The nanobody covered a mixed surface on a PAS domain S-box protein from Pseudomonas viridiflava. Nonpolar side chains from a helix and nearby strands and loops lay alongside arginines, acidic residues and glycines with accessible backbone.

Target sequence: LQLSEEKFAKAFHASPDGLTISRVRDGVILEVNEGFSRITGYTEKQCLERSTLDLGIWADLSERQAVIEHIKRHGSVHEFRTRIRGSEGNIRLCELSAHPVLIDGEGCLLTISRDVT

Starting nanobody sequence: EVQLVESGGGLVQAGGSLRLSCAASGFTVSDDTMTWYRQAPGKEREWVAAILEYDIIIYADSVKGRFTISRDNSKNTVYLQMNSLKPEDTAVYYCNVGIMDGIFDSEQYWGQGTQVTVSS

In the starting model, the binder's second complementarity-determining region (CDR2) lay across target V24, I68, I71 and P100 to L102. CDR1 formed a salt bridge with target R25, while CDR3 reached target R23, R25, E49 and D104. Residues are numbered sequentially along each chain, without an antibody numbering scheme.

Every structure and binding outcome here came from computation, with nothing measured experimentally. Each trial was compared with the parent, meaning the best design up to that point.

## Trial 1: Y54L

Y54L, in CDR2, left predicted binding essentially unchanged. Tyrosine had rested against target V24 and I68, and leucine did the same. Both partners are aliphatic, so a nonpolar side chain apparently served without needing a ring or a hydroxyl group. The starting design remained the parent.

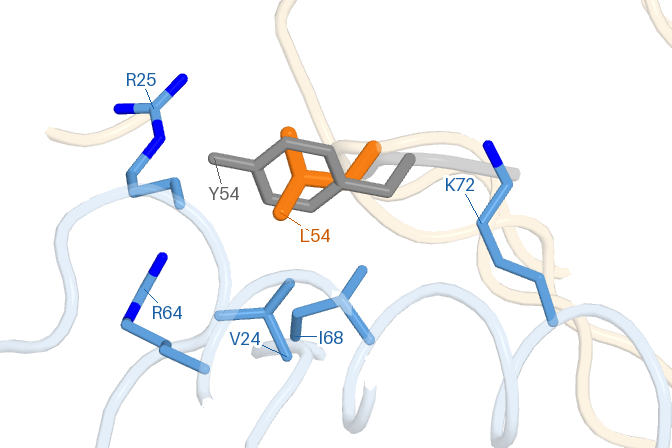
Y54L is shown with the old side chain in gray, the new one in orange, and target residues including V24 and I68 in blue. Throughout, dashed lines are the polar contacts of just the one model drawn; the text counts only contacts that most of the models share.

## Trial 2: I56L

With I56L, also in CDR2, the modelled interaction was about as strong as before. Isoleucine had contacted target I71 and P100, whereas leucine kept I71 and exchanged P100 for V24 and K72. Moving the branch point of the side chain seemed to redistribute its packing without a net gain, and the replacement was not kept.

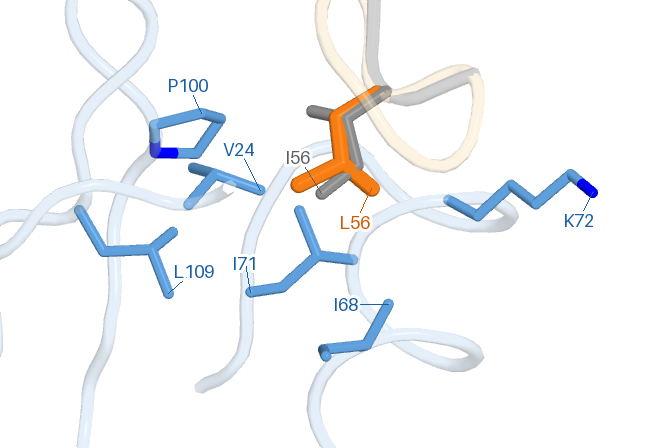
I56L is shown among target V24, I71, K72 and P100.

## Trial 3: T35R

The CDR1 replacement T35R was predicted to destabilize the complex greatly. Threonine had lain against target L102. Arginine retained that contact and reached target G105, hydrogen bonding to its backbone. Elsewhere, binder L52 gained contact with target V24, but binder Q108 lost its hydrogen bond to the backbone of target D104.

Fitting a long, charged side chain beside a leucine may have cost more than the new contacts returned, since a charge pays a penalty when it is taken out of water. The parent kept T35.

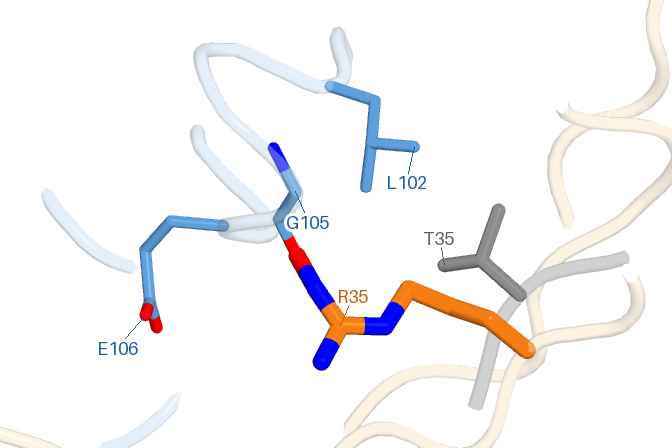
T35R is shown beside target L102, G105 and E106.

## Trial 4: Y54G

Y54G reduced predicted binding and was discarded. Glycine gave up the packing against target V24 and I68 and only grazed target K72. Binder T35 also lost contact with target L102, and binder Q108 lost its bond to target D104. Since leucine had been tolerated here, the likely problem was the removal of nonpolar bulk, perhaps compounded by the flexibility that glycine gives a loop.

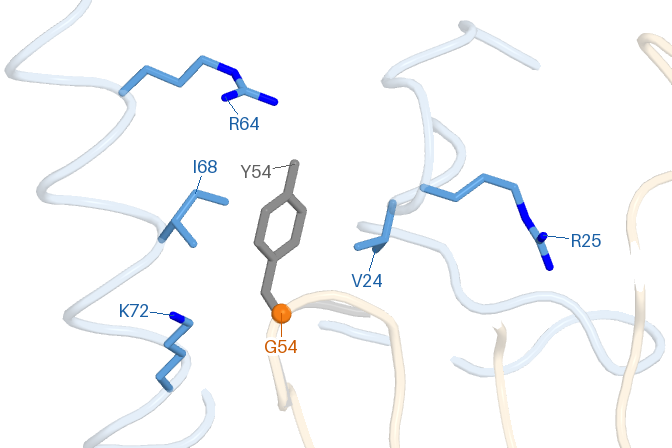
Y54G is shown near target V24, I68 and K72.

## Trial 5: I58M

The modelled interface deteriorated with I58M in CDR2, so isoleucine stayed. Both side chains lay along target P100, V101 and L102, and the contacts alone did not explain the difference. One possibility is that flexible methionine loses more freedom on packing than the stiffer, beta-branched isoleucine.

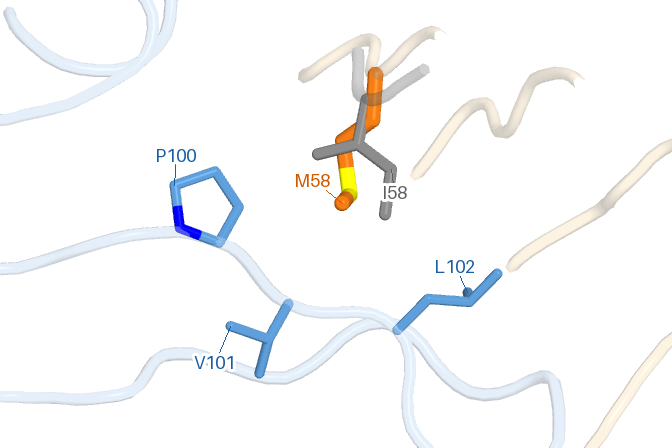
I58M is shown alongside target P100, V101 and L102.

## Trial 6: I103D

I103D, in CDR3, was predicted to improve binding and became part of the parent. The backbone of isoleucine had hydrogen bonded to target R23, whereas aspartate made no persistent contact with the target, leaving the gain without a direct explanation. Aspartate may have suited a water-exposed position better, or been attracted at a distance to the target's arginines.

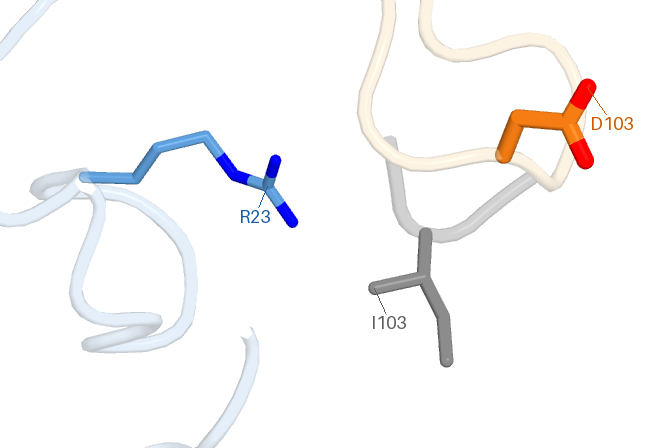
I103D is shown with target R23.

## Trial 7: L52D

L52D, in CDR2, was predicted to impair binding severely and was dropped. Leucine had sat against target G107, but the aspartate variant could not be placed reliably on the target. Glycine lets a neighbouring side chain approach the backbone closely, and a carboxylate in that space would probably shed water without finding a compensating positive charge.

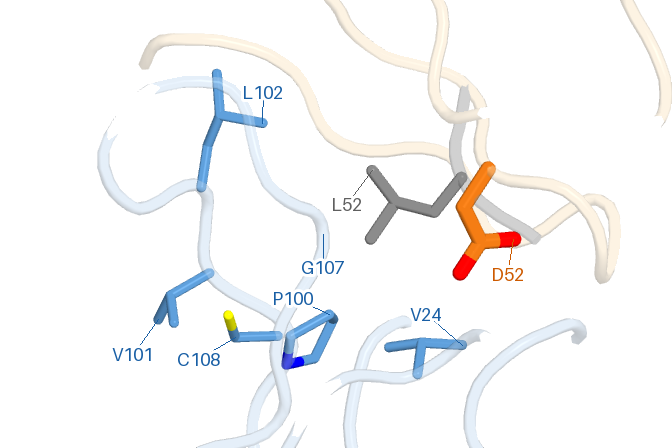
L52D is overlaid on the parent's pose, near target V24, L102 and G107.

## Trial 8: I56T

The modelled interaction became much weaker with I56T, which was also set aside. Isoleucine had packed against target I71 and P100, while threonine yielded no trustworthy binding arrangement. Both residues are beta-branched, but threonine is smaller and carries a hydroxyl group. Together with the tolerance of leucine, this suggested that nonpolar surface mattered more here than branching.

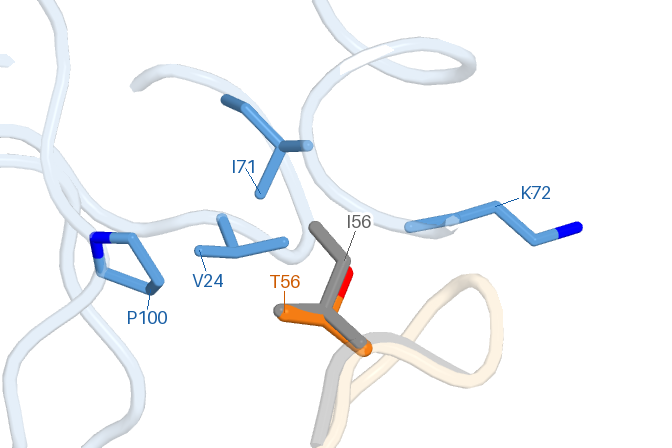
I56T is superimposed on the parent's pose, with target V24, I71, K72 and P100.

## Trial 9: I56F

I56F was predicted to stabilize the complex and was carried forward alongside I103D. Phenylalanine preserved isoleucine's contacts with target I71 and P100 and extended to V24, I68 and K72. The design improved even though binder Q108 lost its hydrogen bond to the backbone of target D104.

The broad ring apparently spanned a patch that isoleucine and leucine had each covered only in part. A lysine such as target K72 can belong to such a patch, because its charge sits at the end of a hydrocarbon chain.

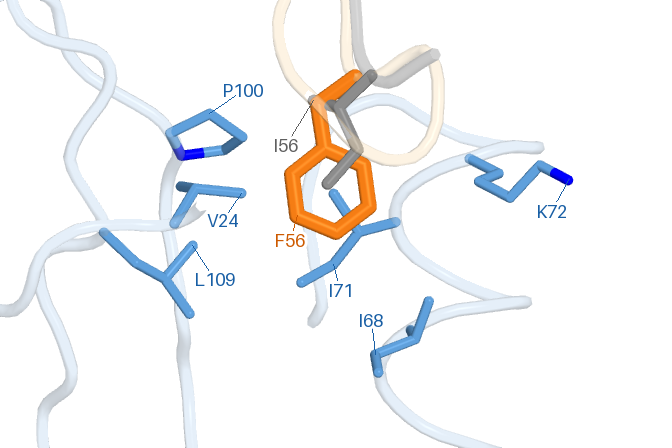
I56F is shown among target V24, I68, I71, K72 and P100.

## Trial 10: T33S

T33S, in CDR1, made no appreciable difference to predicted binding. Although threonine had hydrogen bonded to the backbone of target G107 in the starting design, in this parent it only brushed target L102, G105 and G107. Serine held no lasting contact, and binder I58 lost its contact with target L102. Threonine's extra methyl group seemed to contribute little, and the parent stayed as it was.

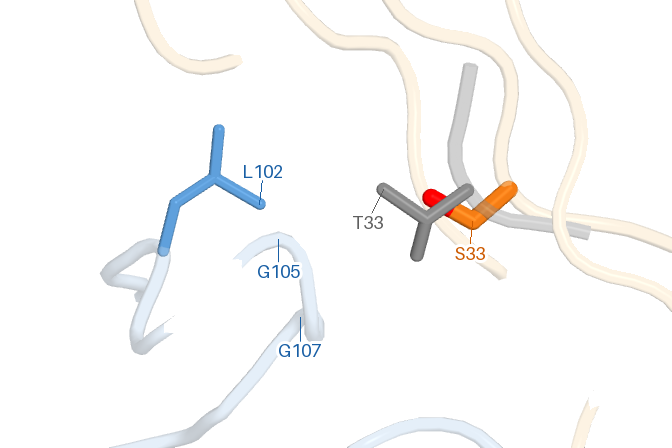
T33S is shown near target L102, G105 and G107.

## Trial 11: S106M

The modelled interface deteriorated sharply with S106M in CDR3. Serine had hydrogen bonded to target E106, whereas methionine lay against target G105 and E106 without that bond. A small hydroxyl donor suits a carboxylate, and covering the charge with a larger nonpolar group was probably a poor exchange. Serine was retained.

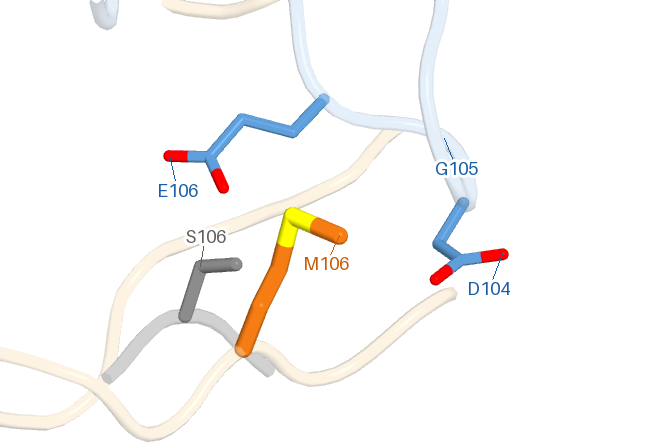
S106M is shown beside target D104, G105 and E106.

## Trial 12: F104D

Predicted binding was about the same after the CDR3 replacement F104D, which was not adopted. Phenylalanine had made only glancing contact with target R23. Aspartate formed a salt bridge with that arginine but also came close to the negatively charged target E49. Attraction and repulsion may have cancelled, which is why a new charge has to be judged against all its neighbours.

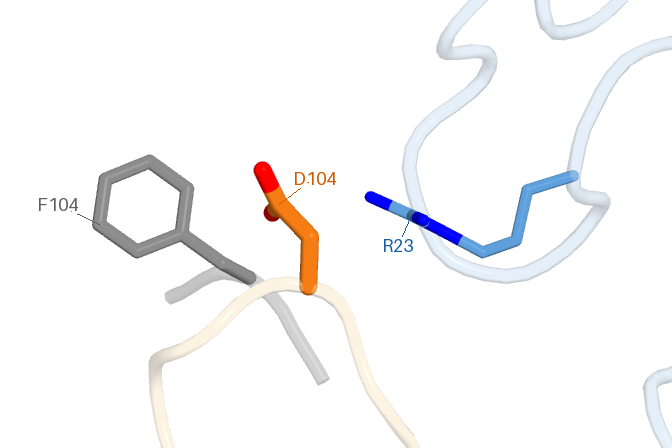
F104D is shown with target R23.

## Trial 13: Y54L/G98L/M100Y

The combination Y54L/G98L/M100Y improved predicted binding, and all three replacements entered the parent. In CDR2, L54 maintained tyrosine's contacts with target V24 and I68. In CDR3, G98 had made a backbone hydrogen bond to target R25, while L98 instead packed against target G105 and E106. Binder Y100 kept methionine's contact with target R25, added packing against R23 and E106, and hydrogen bonded to E106. Binder Q108 also regained its bond to the backbone of target D104.

Y54L alone had been neutral in an earlier parent, which hinted that the gain arose in CDR3. Because the replacements arrived together, however, none could be credited individually.

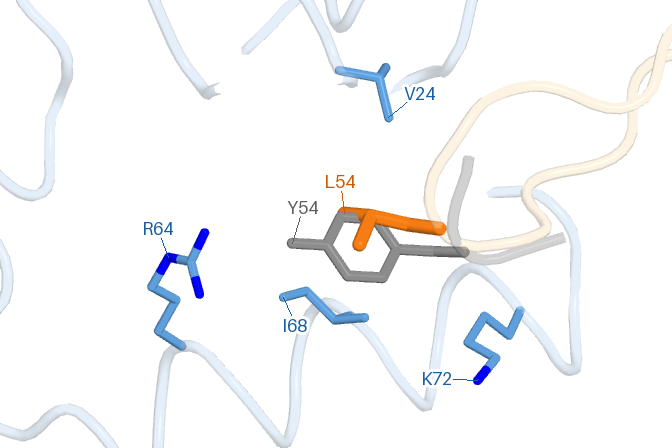
Y54L is shown with target V24, R64, I68 and K72.

## Trial 14: D55E

D55E, in CDR2, left the modelled interaction at much the same strength. Aspartate had scarcely reached target K72, and the longer glutamate packed against it, though without a salt bridge. Meanwhile, binder L98 lost contact with target G105. Extending the same charge seemed to offer no net advantage, so the parent kept D55.

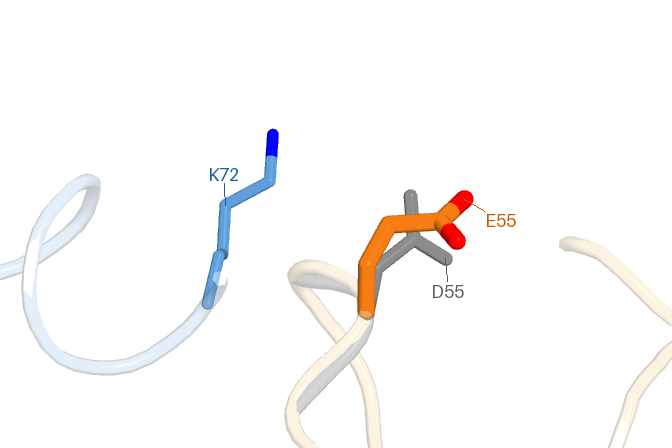
D55E is shown next to target K72.

## Trial 15: L54F

L54F was predicted neither to stabilize nor to destabilize the complex appreciably, and leucine stayed. Phenylalanine contacted target V24 and I68 just as leucine had, while binder A50 gained contact with target L102. With tyrosine, leucine and phenylalanine performing alike and glycine falling short, this position appeared to need nonpolar bulk without demanding a particular shape.

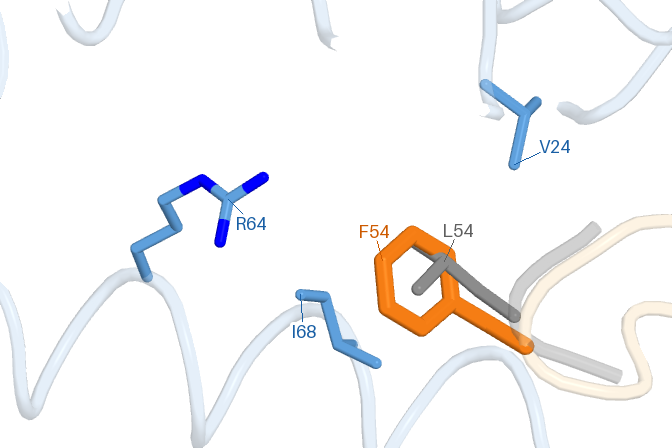
L54F is shown near target V24, R64 and I68.

## Trial 16: F56D

F56D greatly reduced predicted binding and was rejected. The ring had covered target V24, I68, I71, K72 and P100, and with aspartate no dependable model of the complex emerged. The nearby lysine evidently could not make up for placing a short, charged side chain on a mostly hydrophobic patch. This reading agreed with the earlier result for threonine.

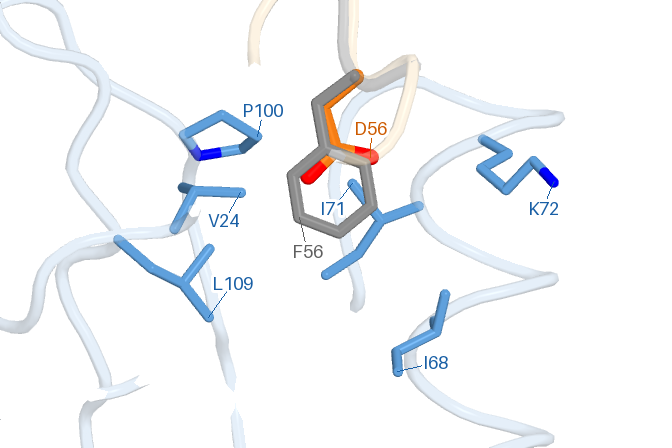
F56D is overlaid on the parent's pose, among target V24, I68, I71, K72 and P100.

## Trial 17: Y100D

With Y100D in CDR3, predicted binding held roughly level. Tyrosine had packed against target R23, R25 and E106 and hydrogen bonded to E106. Aspartate kept contact with target R25 and formed a salt bridge to it, but brought its negative charge near target E106. Elsewhere, binder A50 met target L102, and binder F56 reached target L109. These gains plausibly offset the repulsion and the lost tyrosine contacts. The parent retained Y100.

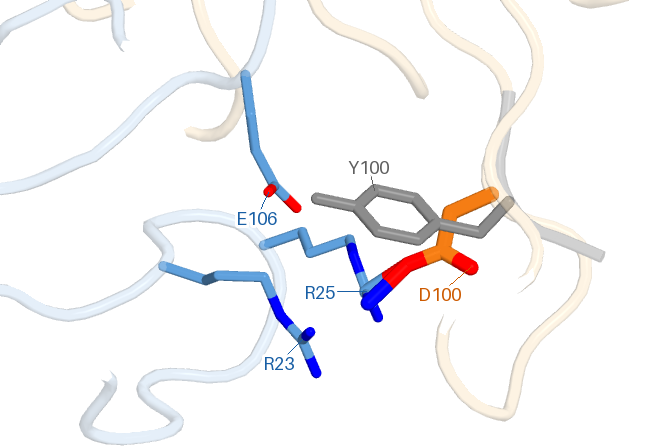
Y100D is shown with target R23, R25 and E106.

## Trial 18: E53Y

E53Y, in CDR2, was predicted to impair binding and was not kept. Both glutamate and tyrosine lay against target V24 and R25. The variant even gained a hydrogen bond from binder T33 to the backbone of target G107, along with packing of binder A50 on target L102 and binder L52 on target V24. The contacts therefore did not account for the decline, although removing a negative charge near target R25 may have contributed.

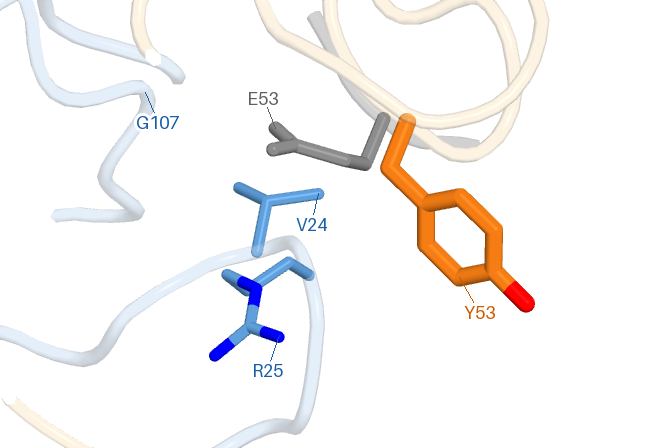
E53Y is shown beside target V24, R25 and G107.

## The final design

The best design was the one made in trial 13. It carried Y54L/I56F/G98L/M100Y/I103D, its predicted binding was greatly improved over the start, and its interface was modelled with confidence.

Final nanobody sequence: EVQLVESGGGLVQAGGSLRLSCAASGFTVSDDTMTWYRQAPGKEREWVAAILELDFIIYADSVKGRFTISRDNSKNTVYLQMNSLKPEDTAVYYCNVLIYDGDFDSEQYWGQGTQVTVSS

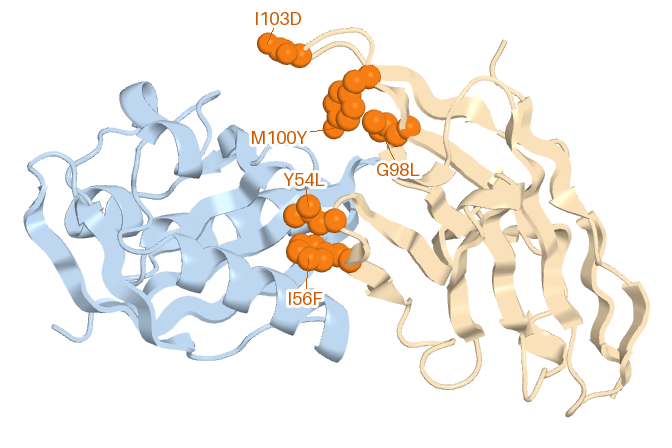
The final complex is shown with the target in pale blue, the binder in pale orange, and the side chains that differ from the start as orange spheres.

## What the target wanted from a binder

The predictions favored a hydrophobic CDR2 face over target V24, I68, I71 and P100 to L102. Binder position 56 gave the clearest pattern: phenylalanine did best, isoleucine and leucine were comparable, and threonine or aspartate was heavily disfavored. Position 54 accepted leucine or an aromatic side chain. Leucine was preferred to aspartate at 52, and isoleucine to methionine at 58. Binder T35 and framework W47 completed the packing around target L102, although W47 was never varied.

Around the target's charged residues, the predictions favored binder E53 beside target R25, a small hydrogen bond donor at binder position 106 near target E106, and aspartate at binder position 103, whose backbone bonded to target R23 in the final model. Binder L98 and Y100 covered target G105, E106, R23 and R25 between them, but were supported only as part of a combination, and aspartate did about as well at 100.

The models argued against putting charge into the packing positions 35, 52 and 56, stripping the side chain from 54, or exchanging the polar residues at 53 and 106 for bulkier, less polar ones. New salt bridges brought no predicted gain where they also placed an aspartate near one of the target's glutamates.